User: A tyrosine sits on a strand beside a largely nonpolar helix face in my target, a response regulator receiver protein from Methanomicrobiaceae. How does this 67-residue minibinder meet that site?

Target: MHDKKILVVEDDAIISELIMWRLKDLGYANCKFVSSGEAAVEEARMMSPDLILMDVTLDGDLDGIDAIKEIKKFMPGVPFVYLSSHMENDIIERALETKPSGYIAKPFEDFELRMGIEIALMK

Starting binder: SRRAQEKLLAEIEAKLDYFQARYDSLAAIYNGSGGEVREDAKRQMDDTAAQYNVTAFNEGKLLDLMA

A model of the two together, with the target as the first chain:
């Protein structure tokens, strides 16, 4: 059973359930899910996560990249991994400028999720 | 562990090889086709290239940890 706190930010209910189930299957018991960039910033303040899994494209005023920039203001060292169905170069470049621990394309398999988490938490 | 990192690196390298081979196959379809088939091959090529690039980025992160 892993004791790391993982914050999952995903606005698609089916994808979020899949991610949360896979985290449980990998032994991560301390996971929290939110569905917006605004909620992600609020929850990061309260939870102080060890890792953030951030969907790049979120509905609302903050996208995932903006949410990460806001979170870094009070948690500058928090590791994070992007999840995205958008593979346009300009979106990827903007995301990578925030220096994530990884970037995972949707749809992803169990390997990609495990890889991203392991790399981010090995630091 | 170092063994776990090396196994993960090997899995990532296999993914890079897979995406390279897929891109090459799609390029053959693109070069030999027209119309909707060609446009579909182009979309898949762009997606495959992007998947290769982010996988290579992830490899770089792992290699930095192993250094």
């Amino acid at each position: 059973m892993h004791d790391k706190k993982i914050l999952v930010v995903e606005d698609d209910a089916i994808i979020s359930e899949l991610i949360m189930w896979r985290l449980k299957d990998l032994g991560y018991a301390n996971c929290k899910f939110v569905s917006s960039g605004e909620a992600a910033v609020e929850e990061a303040r309260m939870m102080s996560p060890d890792l953030i899994l951030m969907d790049v494209t979120l509905d609302g005023d903050l996208d995932g990249i903006d949410a990460i920039k806001e979170i870094k203001k009070f948690m500058p060292g928090v590791p994070f991994v992007y999840l995205s169905s958008h593979m346009e170069n300009d979106i990827i470049e903007r995301a990578l400028e925030t220096k994530p621990s990884g970037y995972i394309a949707k749809p992803f398999e169990d390997f990609e999720l495990r890889m991203g988490i392991e790399i981010a938490l090995m630091k | 562990s170092r063994r776990a990192q090396e196994k993960l690196l090997a899995e990532i390298e296999a993914k890079l090889d897979y995406f390279q081979a897929r891109y090459d196959s799609l390029a053959a379809i693109y070069n030999g086709s027209g119309g909707e088939v060609r446009e579909d091959a182009k979309r898949q090529m762009d997606d495959t290239a992007a998947q290769y690039n982010v996988t290579a980025f992830n490899e770089g992160k792992l290699l930095d940890l192993m250094a």

Advisor: The binder's second helix lies against the target strand carrying that tyrosine, Tyr103, while its first covers target Phe111, Met115 and Ile119. However plausible, all structures and binding effects here are computed rather than measured.

User: Binder Lys61, on the second helix, touches target Ser101 and hydrogen-bonds to the Pro100 backbone. Is Lys61→Leu likely to strengthen binding?

Advisor: Yes, that is the prediction, and this candidate becomes the running best. Leucine gives up the hydrogen bond but stays against Ser101, and binder Val54 gains contact with target Ile104. A nonpolar side chain may suit this loop edge better than a flexible, charged one.

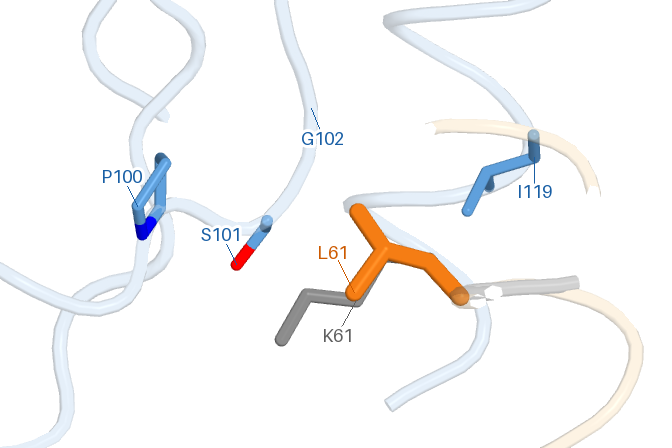
Lys61→Leu, with the old side chain gray, the new one orange, and target Pro100, Ser101, Gly102 and Ile119 blue. These views use one predicted model apiece and draw its polar contacts as dashes; a bond that most other predictions lack is treated as absent in the text.

User: Binder Glu11 touches target Phe111 and forms a salt bridge with Arg114, while binder Phe57 covers target Leu96, Pro100, Gly102 and Tyr103. Does Glu11→Ile + Phe57→Ile make the binder stick better?

Advisor: No, predicted binding is far worse. No reliable bound arrangement emerges. Losing either the charge pair or the ring could matter, but this candidate cannot separate them.

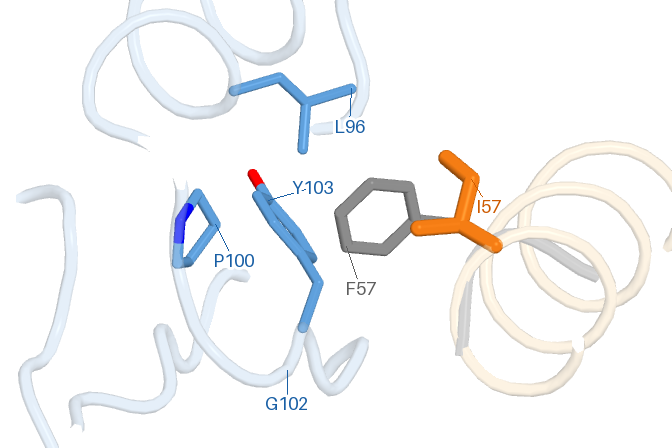
Phe57→Ile overlaid on the earlier pose, beside target Leu96, Pro100, Gly102 and Tyr103.

User: Binder Ile12, on the first helix, rests on target Met115. Is Ile12→Trp an improvement or a regression?

Advisor: A large predicted regression. The binder cannot be placed with confidence, so new contacts are unknown. Tryptophan may simply be too bulky to fit against the target helix.

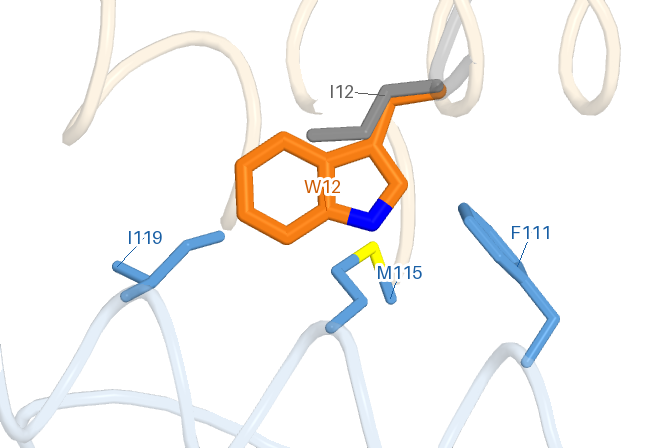
Ile12→Trp overlaid on the earlier pose, beside target Phe111, Met115 and Ile119.

User: Phe57→Val replaces the ring lying across target Leu96, Pro100, Gly102 and Tyr103. Should I worry about binding?

Advisor: Yes, it is predicted to worsen greatly. Valine reaches only Leu96, and binder Leu61 shifts from target Ser101 to Gly102. The short side chain probably leaves much of this patch uncovered.

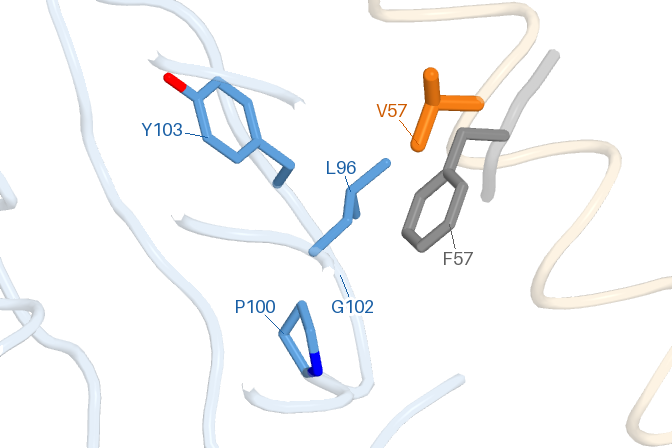
Phe57→Val with target Leu96, Pro100, Gly102 and Tyr103.

User: Binder Val54 sits against the target strand at Tyr103 and Ile104. Is Val54→Ala likely to strengthen binding?

Advisor: Yes, modelled binding improves, and Ala54 joins Leu61 in the running best. Alanine keeps both contacts and adds target Ala105. Binder Phe19, Asp47 and Thr55 also gain contacts with target Glu112, Pro107 and Met115, respectively. Valine branches right next to the backbone, which helices tolerate poorly, so removing that branch may let the helix settle better.

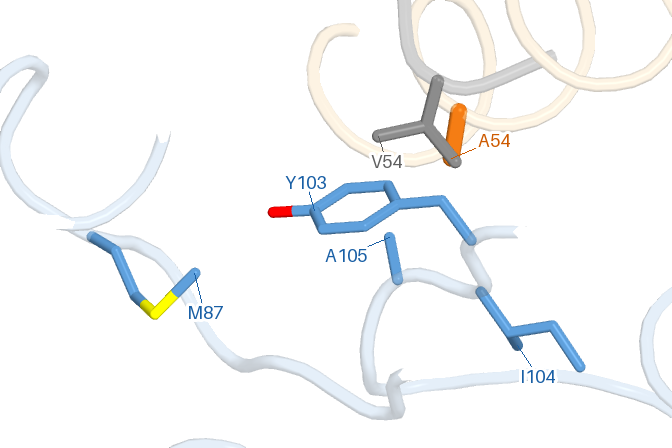
Val54→Ala with target Met87, Tyr103, Ile104 and Ala105.

User: With Ala54 in place, binder Phe57 touches target Leu96 and Tyr103. Does Phe57→Val make this version stick better?

Advisor: No, it makes computed binding worse. Valine only grazes those two residues, which again suggests that it lacks the reach of a ring.

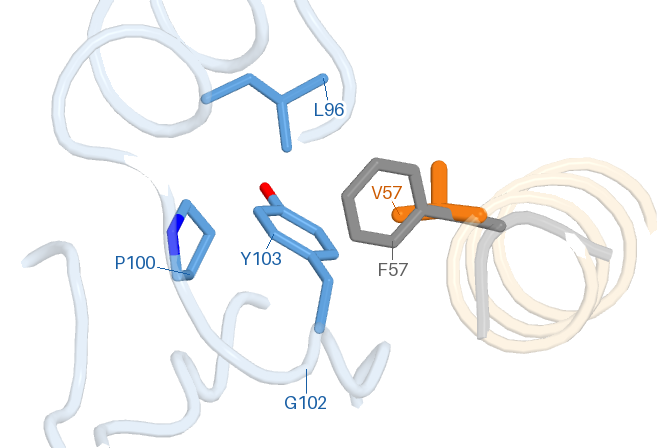
Phe57→Val in the Ala54 binder, with target Leu96, Pro100, Gly102 and Tyr103.

User: Binder Leu61 leans on target Ser101. Is Leu61→Ser a step forward or back from the running best?

Advisor: A step back in the predictions, although serine hydrogen-bonds to the Ser101 backbone. Lysine and serine both bond to this loop and both trail leucine, so nonpolar packing seems more valuable here.

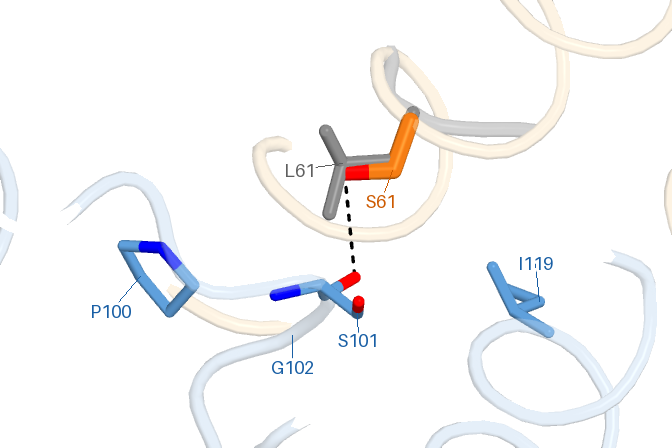
Leu61→Ser with target Pro100, Ser101, Gly102 and Ile119.

User: Phe57→Trp enlarges the ring against target Leu96 and Tyr103. Should that concern me?

Advisor: No, it seems to leave predicted binding alone, and Phe57 stays. Tryptophan keeps those contacts and adds target Pro100 and Gly102. The patch apparently accepts a larger ring without rewarding it.

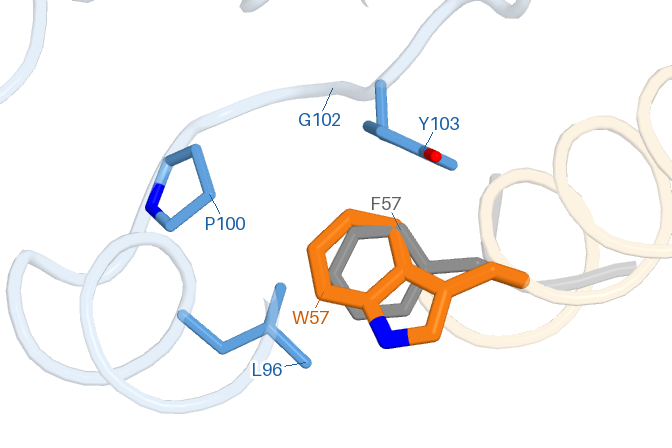
Phe57→Trp with target Leu96, Pro100, Gly102 and Tyr103.

User: Binder Ile12 now touches target Phe111 and Met115, while binder Asp46 has no consistent partner. Is Ile12→Glu + Asp46→Lys likely to strengthen binding?

Advisor: No, it is expected to weaken it severely, and no dependable complex emerges. Burying a charge against nonpolar side chains is a plausible cause, though a contribution from Lys46 cannot be excluded.

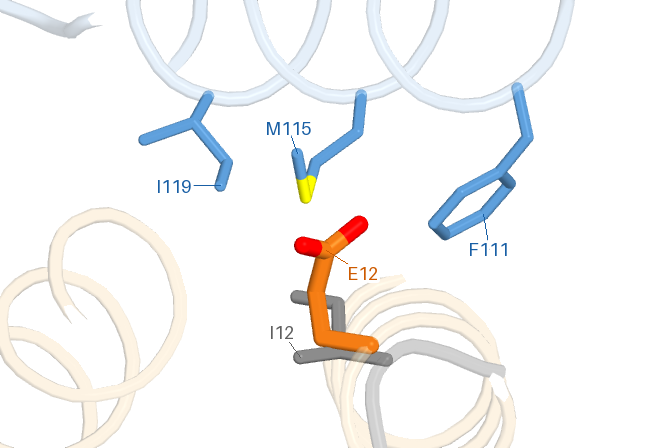
Ile12→Glu overlaid on the earlier pose, beside target Phe111, Met115 and Ile119.

User: Binder Asn58, on the second helix, hydrogen-bonds to the backbone of target Tyr103 and touches Met115. Does Asn58→Ser improve the grip?

Advisor: No, modelled binding gets worse. Serine keeps Met115 but loses the hydrogen bond, and binder Phe19 leaves target Glu112. Although polar, serine is probably too short to reach the strand.

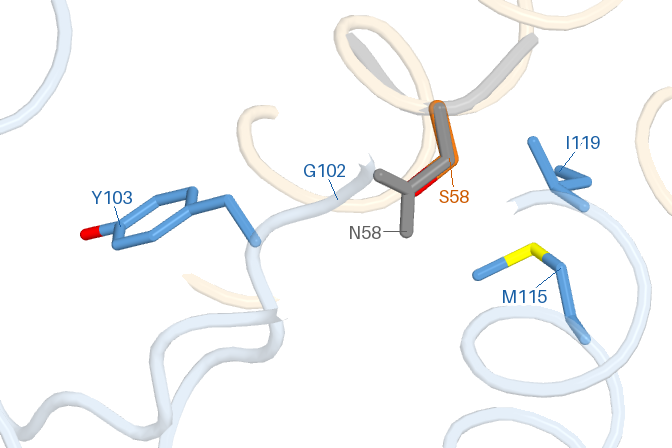
Asn58→Ser with target Gly102, Tyr103, Met115 and Ile119.

User: At that same contact with target Tyr103 and Met115, is Asn58→Val an improvement or a regression?

Advisor: A large computed regression. Valine touches target Ile119 instead, while binder Phe19 and Thr55 lose target Glu112 and Met115, respectively. Its side chain cannot hydrogen-bond to the strand, and its branching may also unsettle the helix.

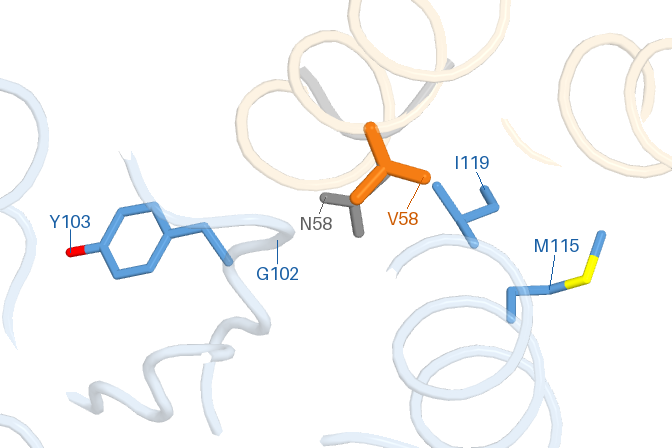
Asn58→Val with target Gly102, Tyr103, Met115 and Ile119.

User: Asn58→Phe puts a ring where the amide meets target Tyr103 and Met115. Should I worry?

Advisor: Yes, binding is predicted to worsen. The ring touches target Val81, Gly102, Tyr103, Ile104, Met115, Gly116 and Ile119, but the hydrogen bond disappears. Binder Ala54 also loses target Ile104 and Ala105, and binder Lys15 loses its salt bridge to target Glu112. Broad packing apparently cannot replace a well-placed polar bond.

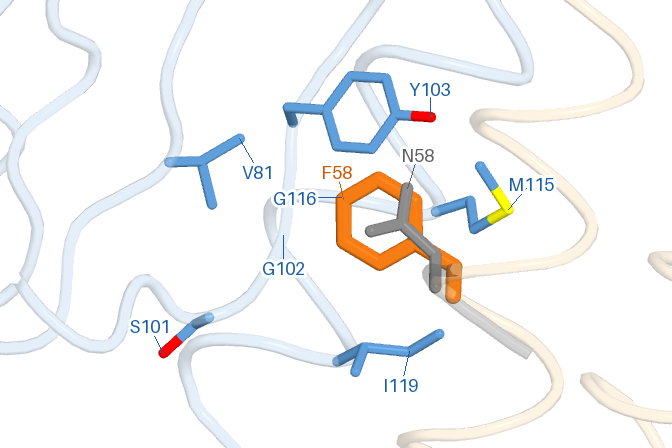
Asn58→Phe with target residues including Val81, Tyr103, Met115 and Ile119.

User: On the first helix, binder Lys15 forms salt bridges with target Glu109 and Glu112 and touches Phe111, while binder Phe19 rests on Glu112. Is Lys15→His + Phe19→Leu likely to strengthen binding?

Advisor: Yes, it is predicted to, and both mutations enter the running best. His15 lies against Phe111 and Glu112 and hydrogen-bonds to the latter, which Leu19 only brushes. Target Glu109 gains packing and a hydrogen bond from binder Tyr18, plus a salt bridge from binder Arg22, while binder Ala54 loses target Ala105. The rearranged polar network may explain the gain, but neither mutation can be credited alone.

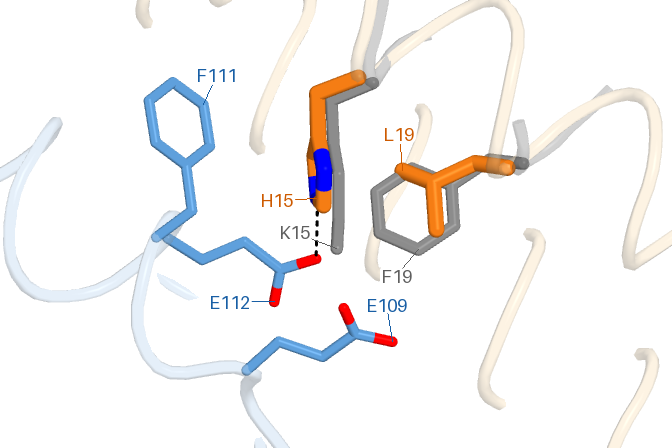
Lys15→His + Phe19→Leu with target Glu109, Phe111 and Glu112.

User: Binder Ala54 contacts target Tyr103 and Ile104. Does Ala54→Leu make the binder stick better?

Advisor: No, computed binding stays roughly where it is, so Ala54 remains. Leucine adds target Met87 and Ala105. Since a larger residue fits, valine's drawback is more likely its branching next to the backbone than its size.

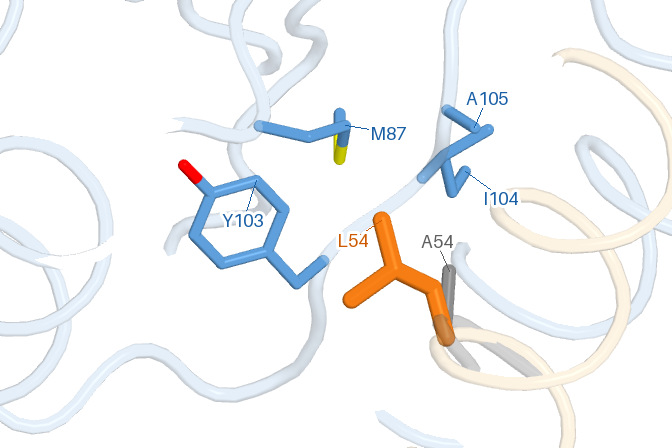
Ala54→Leu with target Met87, Tyr103, Ile104 and Ala105.

User: Binder Tyr18 touches and hydrogen-bonds to target Glu109, and binder Phe57 now covers target Leu96, Gly102 and Tyr103. Is Tyr18→Lys + Phe57→Tyr an improvement or a regression?

Advisor: Neither; it is predicted to perform on par and is not carried forward. Lys18 forms a salt bridge with Glu109, and Tyr57 covers target Leu96, Pro100 and Tyr103. Binder Gln51 switches its hydrogen bond from the target's Pro107 backbone to Glu112. Each replacement plausibly does its predecessor's job, though opposing effects could cancel.

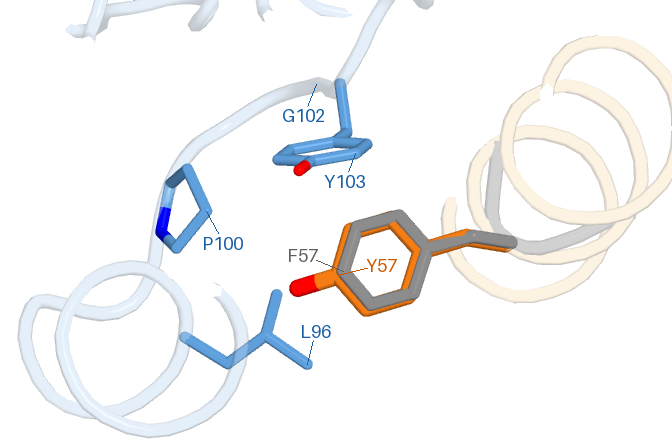
Phe57→Tyr with target Leu96, Pro100, Gly102 and Tyr103.

User: Binder Ala50, on the second helix, just grazes target Ala105. Is Ala50→Leu cause for concern?

Advisor: No, modelled binding hardly moves, and Ala50 stays. Leucine only skims target Ser85, His86 and Ala105, probably too lightly to matter.

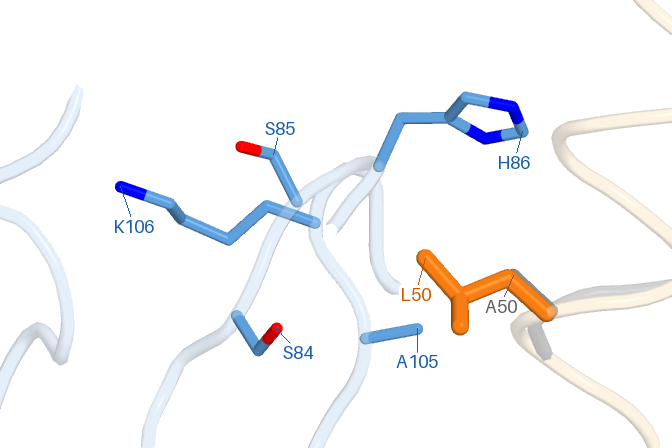
Ala50→Leu with target Ser84, Ser85, His86, Ala105 and Lys106.

User: Tyr18→His changes the ring that touches and hydrogen-bonds to target Glu109. Is it likely to strengthen binding?

Advisor: No, the prediction is neutral, so the running best stands. Histidine preserves the hydrogen bond, binder His15 gains contact with Glu109, and binder Gln51 bonds to target Glu112. This looks like an even exchange of polar rings.

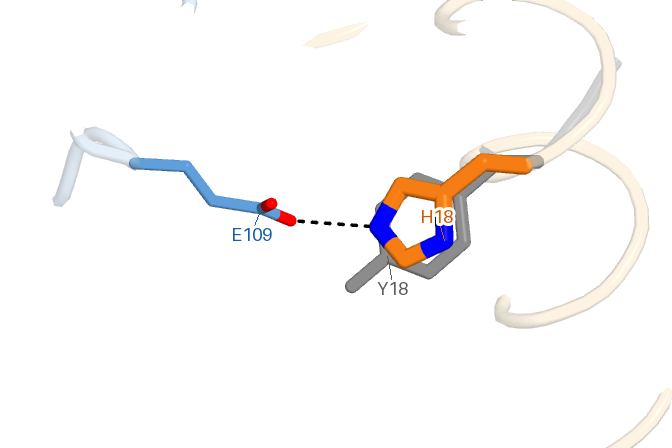
Tyr18→His with target Glu109.

User: Does Tyr18→Leu, at that same hydrogen bond to target Glu109, make the binder hold more tightly?

Advisor: No, expected binding stays about level, and Tyr18 is retained. Leucine makes no lasting target contact, which suggests that the bond is dispensable, perhaps because water competes for it.

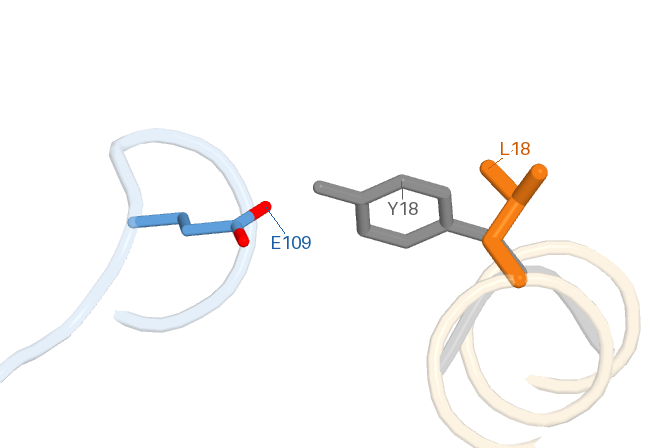
Tyr18→Leu with target Glu109.

User: Binder Asp47 hydrogen-bonds to target His86 and touches Pro107, while binder Asn58 bonds to the target's Tyr103 backbone and touches Met115. Is Asp47→Met + Asn58→Ile an improvement or a regression?

Advisor: A large predicted regression. Met47 keeps Pro107, and Ile58 touches target Gly102, Met115 and Ile119, but both hydrogen bonds vanish. Binder Leu62 loses target Met122, while binder Gln51 gains a bond to target Glu112. The other Asn58 variants make Ile58 a reasonable suspect, although its share is not isolated.

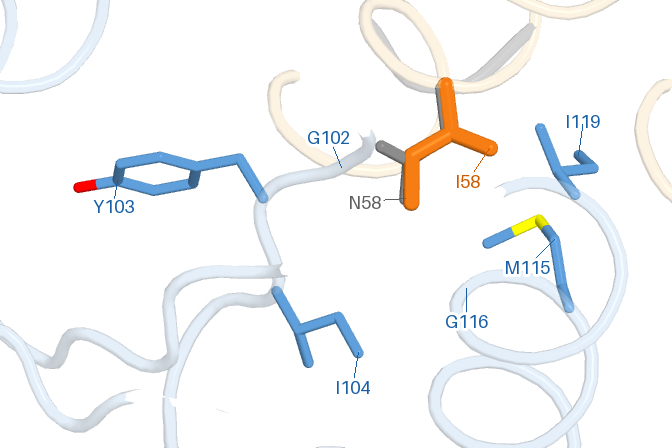
Asn58→Ile with target residues including Gly102, Tyr103, Met115 and Ile119.

User: Which candidate comes out best overall?

Advisor: The one carrying Lys15→His + Phe19→Leu + Val54→Ala + Lys61→Leu. It is predicted to bind far better than the start, with a confidently modelled interface.

Its sequence: SRRAQEKLLAEIEAHLDYLQARYDSLAAIYNGSGGEVREDAKRQMDDTAAQYNATAFNEGLLLDLMA

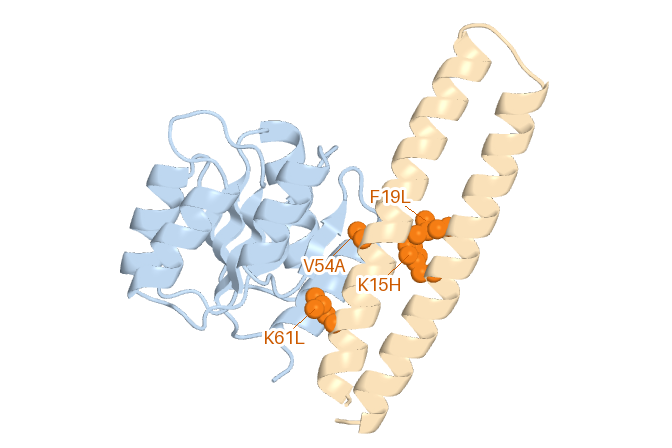
The whole final complex, with the target pale blue, the binder pale orange, and side chains that differ from the start as orange spheres.

User: What does this target want from a binder?

Advisor: Along the target strand and adjoining loop, the predictions favor binder Asn58 for its hydrogen bond to the Tyr103 backbone, and an aromatic ring at binder position 57 over target Leu96 and Tyr103. They prefer alanine or leucine to valine at binder position 54, and leucine to lysine or serine at 61.

The target's Phe111, Met115, Ile119 and Met122 are covered by binder Leu8, Ile12, Leu62 and Leu65. Only Ile12 is varied among these, and it appears to need a moderately sized nonpolar side chain. Near target Glu109 and Glu112, binder His15 and Leu19 are favored as a pair, while position 18 tolerates varied chemistry.

The predictions argue against replacing Asn58, shrinking the ring at 57, or putting great bulk, and probably charge, at 12. Extra contacts alone are no guarantee of better predicted binding.